# Minibinder design against a MmcQ/YjbR family protein

The target was a MmcQ/YjbR family DNA-binding protein from Lactobacillaceae.

Target sequence: MKIKDQVLEYIKTEYGEEITFPFKKFPEDGVFRHSDHGKWFALIMTISADKIGLDSNEKLDILDVKVDPEILGSLRKDEGFYPGYHMNKDYWITIVLDSTVSLDKITPLIDMSFELTK

Starting binder: MNLFEQIWELFEKLKDRAAYIAVGRFFGESNISKEEAKTLSQEDLIDKVSIEIIESAIVVLEGVAKKDPEQRPIVEELLKLLREVLEEKKKQ

Co-folded model of the target and the binder:
Amino acid sequence: MKIKDQVLEYIKTEYGEEITFPFKKFPEDGVFRHSDHGKWFALIMTISADKIGLDSNEKLDILDVKVDPEILGSLRKDEGFYPGYHMNKDYWITIVLDSTVSLDKITPLIDMSFELTK
Amino acid sequence: MNLFEQIWELFEKLKDRAAYIAVGRFFGESNISKEEAKTLSQEDLIDKVSIEIIESAIVVLEGVAKKDPEQRPIVEELLKLLREVLEEKKKQ
């Protein structure tokens, strides 16, 4: 099972939230929202690797989550973490979903995003 | 035409993915449909948005304006309108 599918399953199991696709022009760009008030806590997109500064045109699945701004600097030093793609980079981080970052490291960050957007 | 109707018209013309997502989030998190942008008063629409969501859209669009010259004219017009929405919100 791909890491992306494990992330989708984690959010559904833990929070009861399912991915939605709100963008007519970009129908494959997915959003997780709090069902009670509609704030976004995660985005899942497929991008070309060069869009986050890699020397490749391969397609990557990415996850954007909101994080504590005090840990952003340290997270960006780790492999598989990038400034929040298409989101406010002062609060959002991008995680590449290619198994470079383990699920055990991803899920606490999803939990943080869910809590920060409550 | 109110500010939100004007923003919606420009939103439908956006080709830049980041700009489209940012404006889509602005309407989506605020629960403003296309029909509501047309039919509700500007005062009621201002009540639906937060300073946080307005500022979030502005930050992303400022970045797009710097990086995408083709879309810059549409994005600068959106920025002008969103800054007007922000000013109206701050009066509350």
């Amino acid at each position: 099972m791909k890491i992306k599918d494990q992330v989708l399953e984690y959010i559904k199991t833990e929070y009861g939230e399912e991915i939605t696709f709100p963008f007519k022009k970009f129908p494959e760009d997915g959003v997780f929202r709090h069902s009670d008030h509609g704030k976004w806590f995660a985005l899942i997109m497929t991008i070309s690797a060069d869009k986050i500064g890699l020397d490749s045109n391969e397609k990557l699945d990415i996850l954007d989550v909101k994080v504590d701004p005090e840990i952003l600097g340290s997270l960006r030093k780790d492999e598989g973490f990038y400034p929040g793609y298409h989101m406010n980079k002062d609060y959002w981080i991008t995680i590449v979903l290619d198994s470079t970052v383990s699920l055990d490291k991803i899920t606490p960050l999803i939990d943080m995003s869910f809590e920060l957007t409550k | 035409m109110n500010l939100f109707e004007q923003i919606w018209e420009l939103f439908e013309k956006l080709k830049d993915r980041a700009a489209y997502i940012a404006v889509g989030r602005f309407f989506g998190e605020s629960n403003i449909s296309k029909e509501e942008a047309k039919t509700l008063s500007q005062e009621d629409l201002i009540d639906k948005v937060s300073i946080e969501i307005i500022e979030s859209a502005i930050v992303v669009l400022e970045g797009v304006a710097k990086k995408d010259p083709e879309q810059r004219p549409i994005v600068e017009e959106l920025l002008k309108l969103l800054r007007e929405v922000l000013e109206e919100k701050k009066k509350q």

All structures and outcomes here were computational predictions rather than measurements.

## Round 1: R25K and V60A

R25K with V60A was predicted to impair binding severely. In the starting design, which served as the first reference, binder R25 (helix 2) lay against target W40 and M87, and binder V60 (helix 5) also met M87. The mutant could not be placed reliably on the target. Shortening both side chains may have left M87 poorly covered, but neither mutation could be blamed individually. Both were dropped.

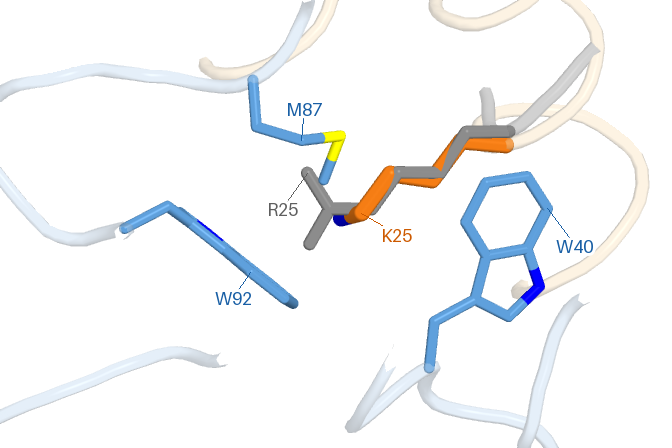
R25K near target W40, M87 and W92, with the old side chain in gray, the new one in orange and target residues in blue. Dashes in these pictures mark polar contacts in a single prediction; the discussion ignores those that don't recur across predictions.

## Round 2: E52K

On this prediction, E52K made binding weaker. Binder E52, on helix 5, formed a salt bridge with target K66, whereas the lysine found no stable partner. Losing that charge pair was the likely cost, and the reference kept its glutamate.

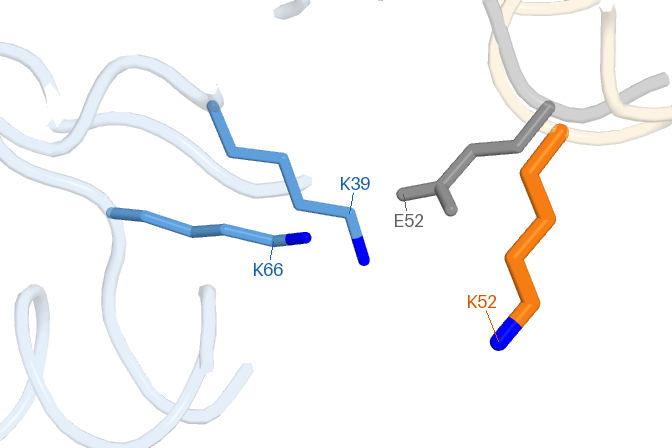
E52K with target K39 and K66.

## Round 3: E29R

As for E29R, the binder ended up with far worse predicted binding. Binder E29, on helix 2, rested against target K39 and W40 and hydrogen-bonded to the W40 backbone. With arginine, no dependable binding mode emerged. Its side chain cannot accept a hydrogen bond as a carboxylate does, and its charge may have been repelled by target K39. The mutation was discarded.

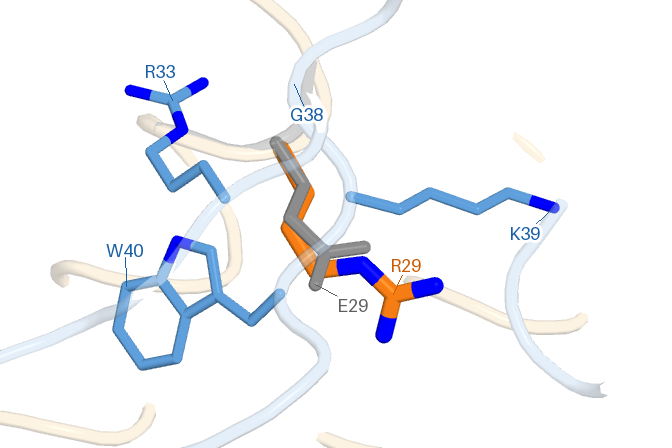
E29R laid onto the earlier design's pose, with target R33, G38, K39 and W40.

## Round 4: R17M and Y20D

Judging by the model, R17M with Y20D probably impaired binding greatly. Both positions lay on helix 2. Binder R17 had contacted target F26 and H86, formed a salt bridge with target D29 and hydrogen-bonded to the backbone of target T46. Binder Y20 had nestled against target F23, K25 and F26.

The mutant's placement was uncertain. Methionine cannot make the salt bridge and aspartate offers no ring to the phenylalanines, so either loss, or both, could have been responsible. The reference stood.

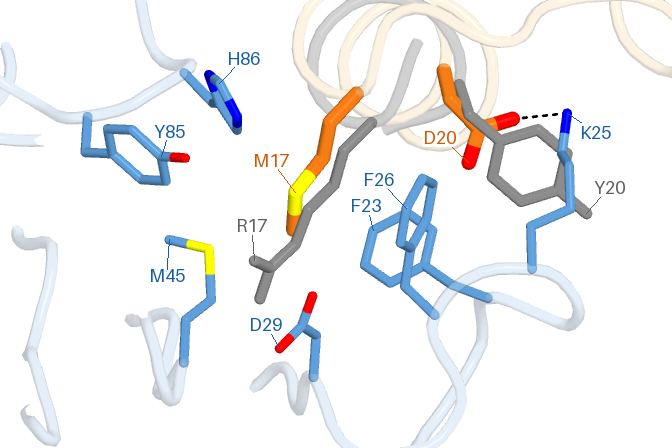
R17M and Y20D with target F23, K25, F26, D29, M45, Y85 and H86.

## Round 5: A18L

In the prediction, A18L weakened binding. Binder A18, on helix 2, sat against target H86. Leucine kept that contact and reached target Y85 as well, but binder R17 lost its own contact with H86. The added bulk may have disturbed a close fit around the histidine, and alanine was retained.

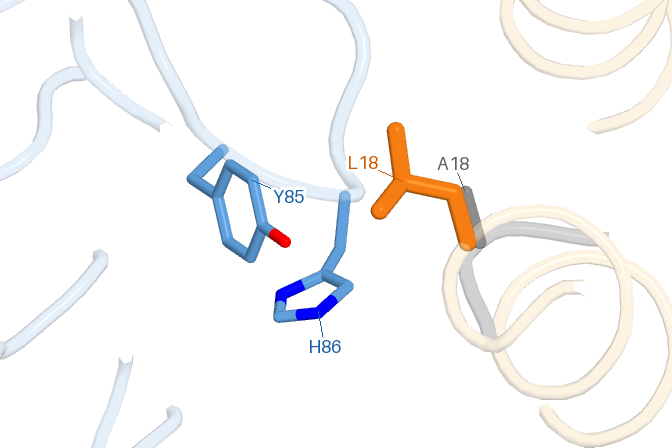
A18L with target Y85 and H86.

## Round 6: L14D and V60I

With L14D and V60I, the design was expected to bind about as well as before. Binder position 14, in a loop, hydrogen-bonded to target K25 through its backbone, and that bond survived the change of side chain. Binder I60 kept valine's contact with target M87 and extended to N88. The mutations could have been individually neutral or could have offset each other. Neither was adopted in this round.

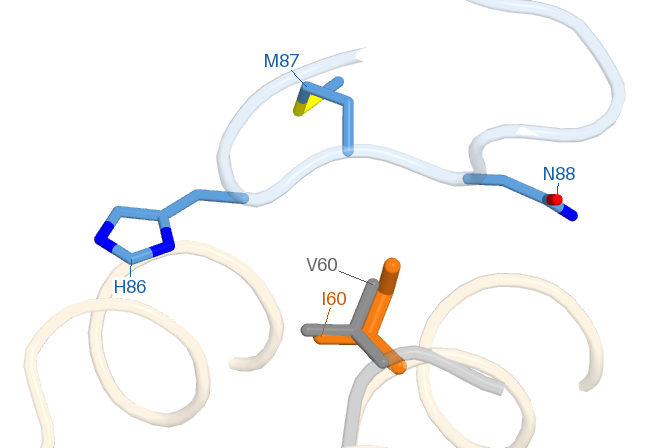
V60I with target H86, M87 and N88.

## Round 7: E52Y

E52Y probably impaired binding, according to the calculation. Tyrosine replaced the salt bridge to target K66 with a hydrogen bond. Elsewhere, binder N31 gained hydrogen bonds to target R33 and the backbone of target H37, but these apparently did not compensate. Together with E52K, this suggested that the negative charge mattered. The reference was unchanged.

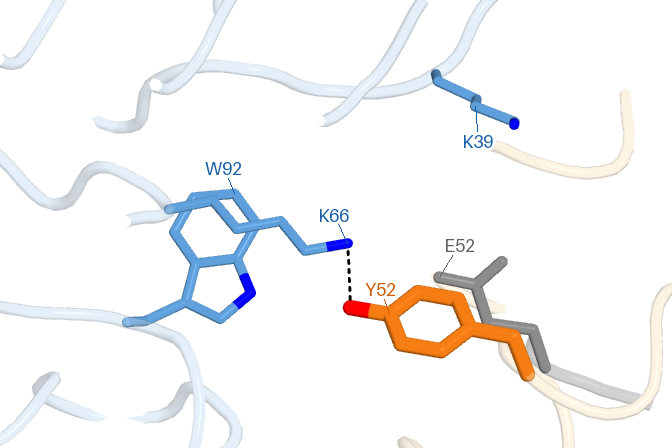
E52Y with target K39, K66 and W92.

## Round 8: V60A

As modelled, V60A alone made binding much weaker. Binder V60 had leaned on target M87, and with alanine there was no trustworthy arrangement of the complex. Removing two methyl groups presumably took away important hydrophobic packing. The rejected mutation was enough to account for round 1, which left the effect of R25K unknown.

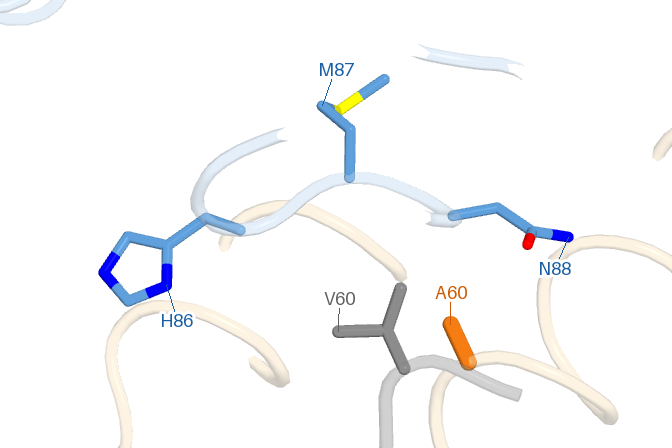
V60A with target H86, M87 and N88.

## Round 9: A18H

As for A18H, predicted binding ended up worse. Where alanine had met only target H86, histidine contacted both Y85 and H86 and hydrogen-bonded to the latter. Binder N31 also gained a hydrogen bond to the backbone of target H37. The added contacts did not explain the decline, although the parallel with leucine suggested limited room. Alanine stayed.

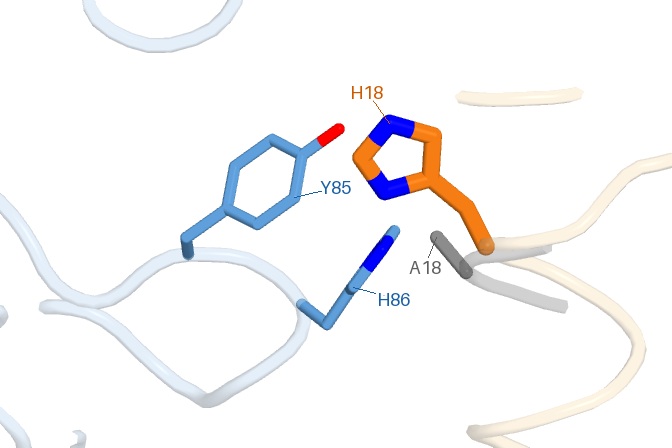
A18H with target Y85 and H86.

## Round 10: E29K

E29K was computed to impair binding heavily. Glutamate had contacted target K39 and W40, but the lysine variant could not be positioned with any certainty and was set aside. Like arginine, lysine would bring a positive charge beside target K39 and could not accept a hydrogen bond from the W40 backbone, a plausible reason for both results.

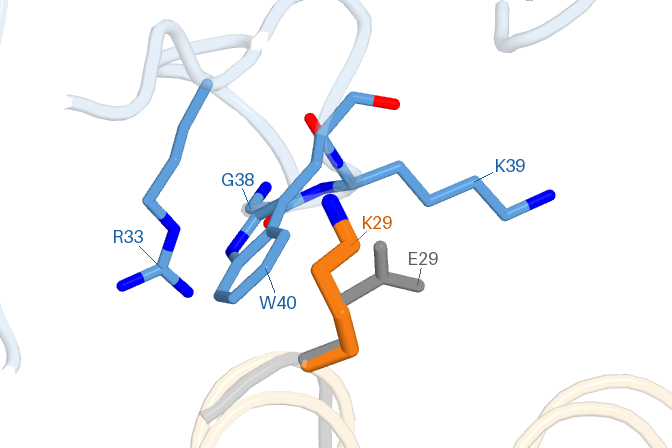
E29K laid onto the earlier design's pose, with target R33, G38, K39 and W40.

## Round 11: G24Q and V60I

On this prediction, G24Q with V60I made binding stronger. Binder G24, on helix 2, had only grazed target F23, while glutamine supplied a side chain that lay against the ring. Binder I60 contacted target M87, as valine had.

Filling the space beside F23 may have helped, and glutamine also suits a helix better than glycine does. Neither mutation was tested alone, however, so the gain belonged to the pair. Both entered the new reference.

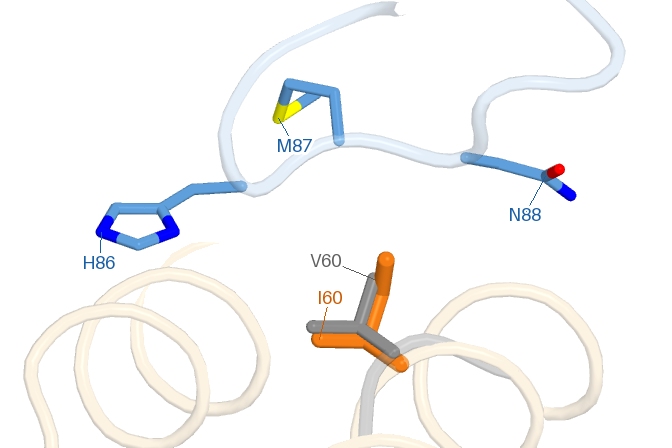
V60I with target H86, M87 and N88.

## Round 12: A18R

With A18R, the design ended up binding far worse in the model. Arginine still touched target H86, so the contacts alone did not account for the drop. Like leucine and histidine, it was larger than alanine and fared worse, which again pointed to a tight space. It was not kept.

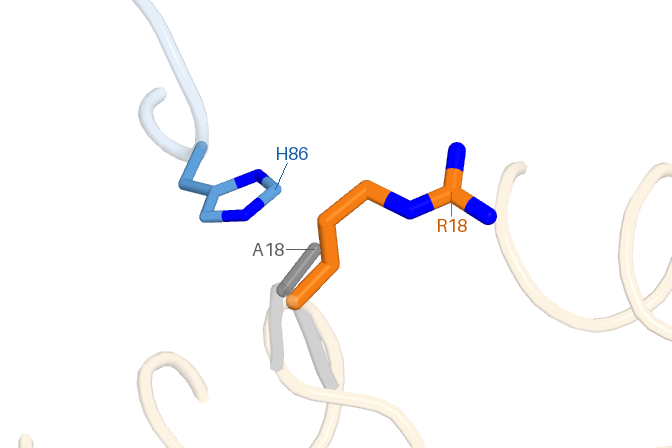
A18R with target H86.

## Round 13: R25M and V59E

R25M with V59E probably impaired binding severely, going by the prediction. Binder R25 had lain against target W40 and M87, while binder V59, on helix 5, only brushed target N88. No reliable complex was obtained. Losing a polar group at position 25 or adding a charge at 59 might have been responsible, but the effects could not be separated. Both mutations were dropped.

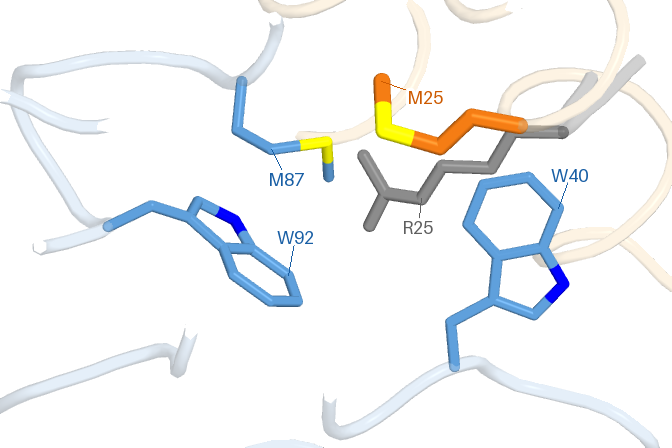
R25M with target W40, M87 and W92.

## Round 14: A18L and V59I

As computed, A18L with V59I made binding much weaker. In the reference, binder A18 met target H86 and binder V59 had marginal contact with target N88. Where the mutant sat was unclear. A18L had already been unfavorable alone, but in a different background, so the larger loss could not be assigned to V59I. The reference stood.

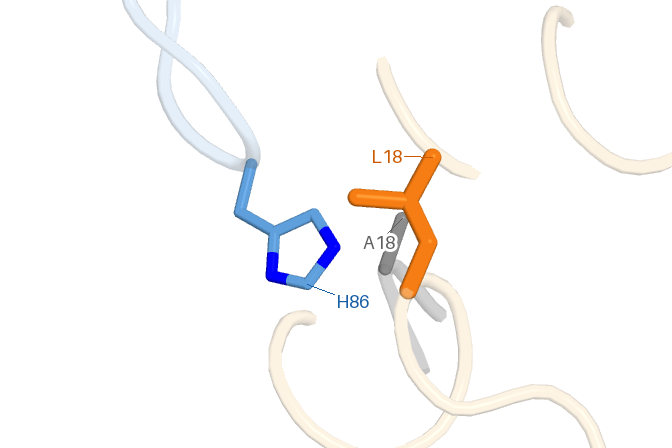
A18L with target H86.

## Round 15: K15I and Q24M

As for K15I with Q24M, predicted binding ended up about the same. Binder position 15, in a loop, only skimmed target F26 with either side chain. Binder M24 kept glutamine's contact with target F23 and added W40. This suggested that position 24 could accommodate a long side chain whether polar or not. Neither mutation was carried forward.

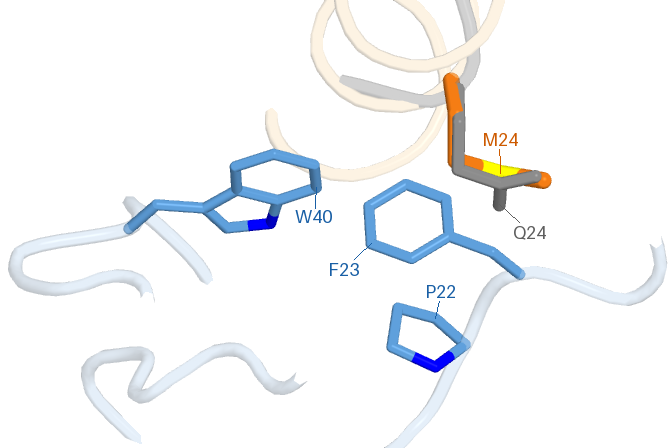
Q24M with target P22, F23 and W40.

## Round 16: R25M and E29R

R25M with E29R was predicted to impair binding greatly. Both original binder residues contacted target W40, with R25 also reaching target M87 and E29 reaching target K39. The mutant had no convincing placement and was rejected. Since E29R alone had been very damaging, this revealed little about R25M.

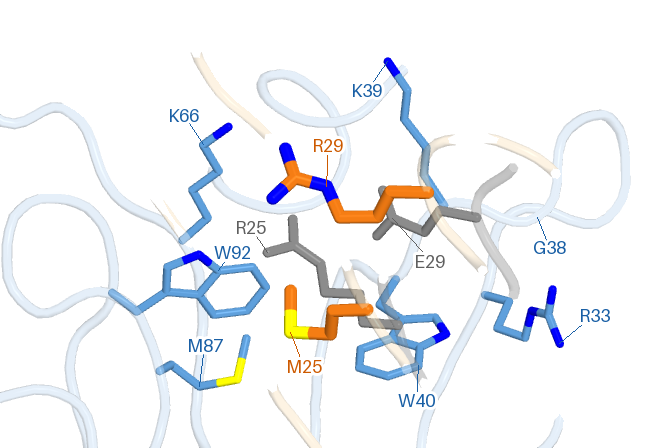
E29R and R25M with target R33, G38, K39, W40, K66, M87 and W92.

## Round 17: R25Q

On this prediction, R25Q made binding stronger. Glutamine stayed against target W40 but gave up arginine's contact with target M87, so the contacts offered no direct explanation. A shorter, neutral side chain may have suited a target surface that already carried the positive charges of R33, K39 and K66. R25Q joined the reference.

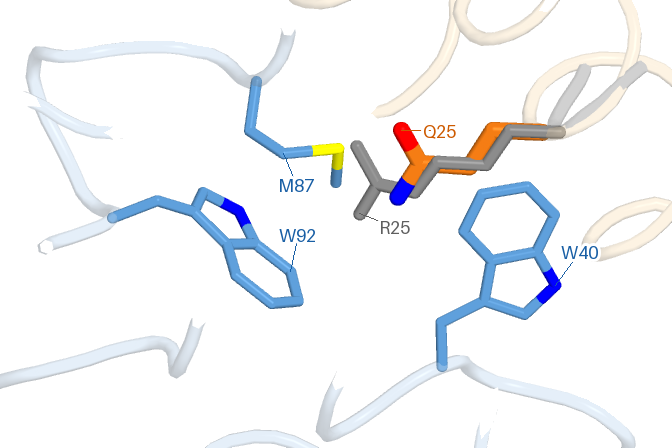
R25Q with target W40, M87 and W92.

## Round 18: G28D

With G28D, the design ended up binding better in the model. Binder G28, on helix 2, had offered only a backbone hydrogen bond to target R33. Aspartate preserved it, settled against target R33 and W40, and added a salt bridge to the arginine and a hydrogen bond to the tryptophan. A short carboxylate serving both partners was the likely source of the gain, and G28D was kept.

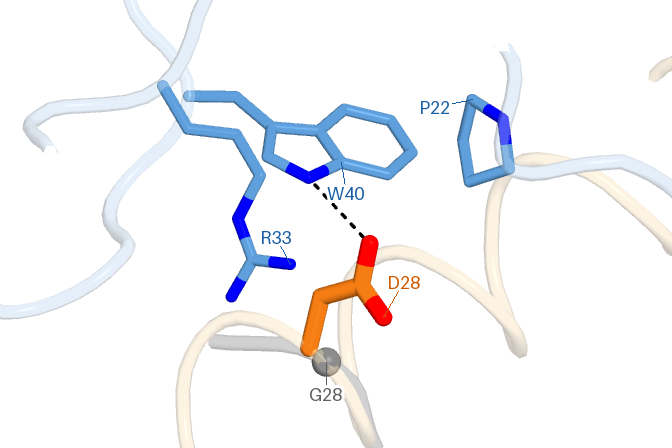
G28D with target P22, R33 and W40.

## Final design

The best design carried G24Q, R25Q, G28D and V60I. It was predicted to bind far better than the starting design, and its interface was modelled with confidence.

Final sequence: MNLFEQIWELFEKLKDRAAYIAVQQFFDESNISKEEAKTLSQEDLIDKVSIEIIESAIVILEGVAKKDPEQRPIVEELLKLLREVLEEKKKQ

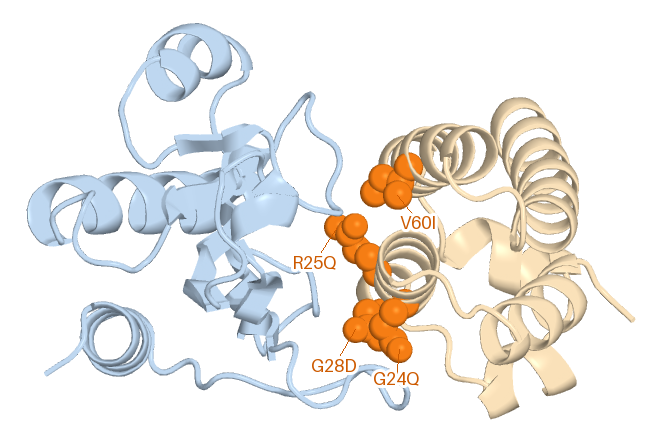
The whole final complex, with the target in pale blue, the binder in pale orange and side chains that differ from the start as orange spheres.

## What this target wanted from a binder

The predictions favored an interface carried mainly by binder helix 2. Its R17, Y20 and I21 together covered the target's F23, F26, W40 and H86 rings, and R17 paired with target D29. Replacing binder R17 and Y20 together was very costly. Binder position 18 did best as alanine, with leucine, histidine and arginine all worse.

Around target W40, the favored binder residues were a long side chain at 24 (glutamine or methionine), glutamine at 25, aspartate at 28 to pair with target R33, and glutamate at 29 to bond with the W40 backbone. On helix 5, the predictions favored glutamate at 52 opposite target K66, and valine or isoleucine at 60 against target M87.

The changes to avoid in the binder were positive charge at 29 or 52, loss of the acid at 52, added bulk at 18 and truncation of 60 to alanine. Extra contacts alone did not guarantee better predicted binding, as A18H and E52Y showed.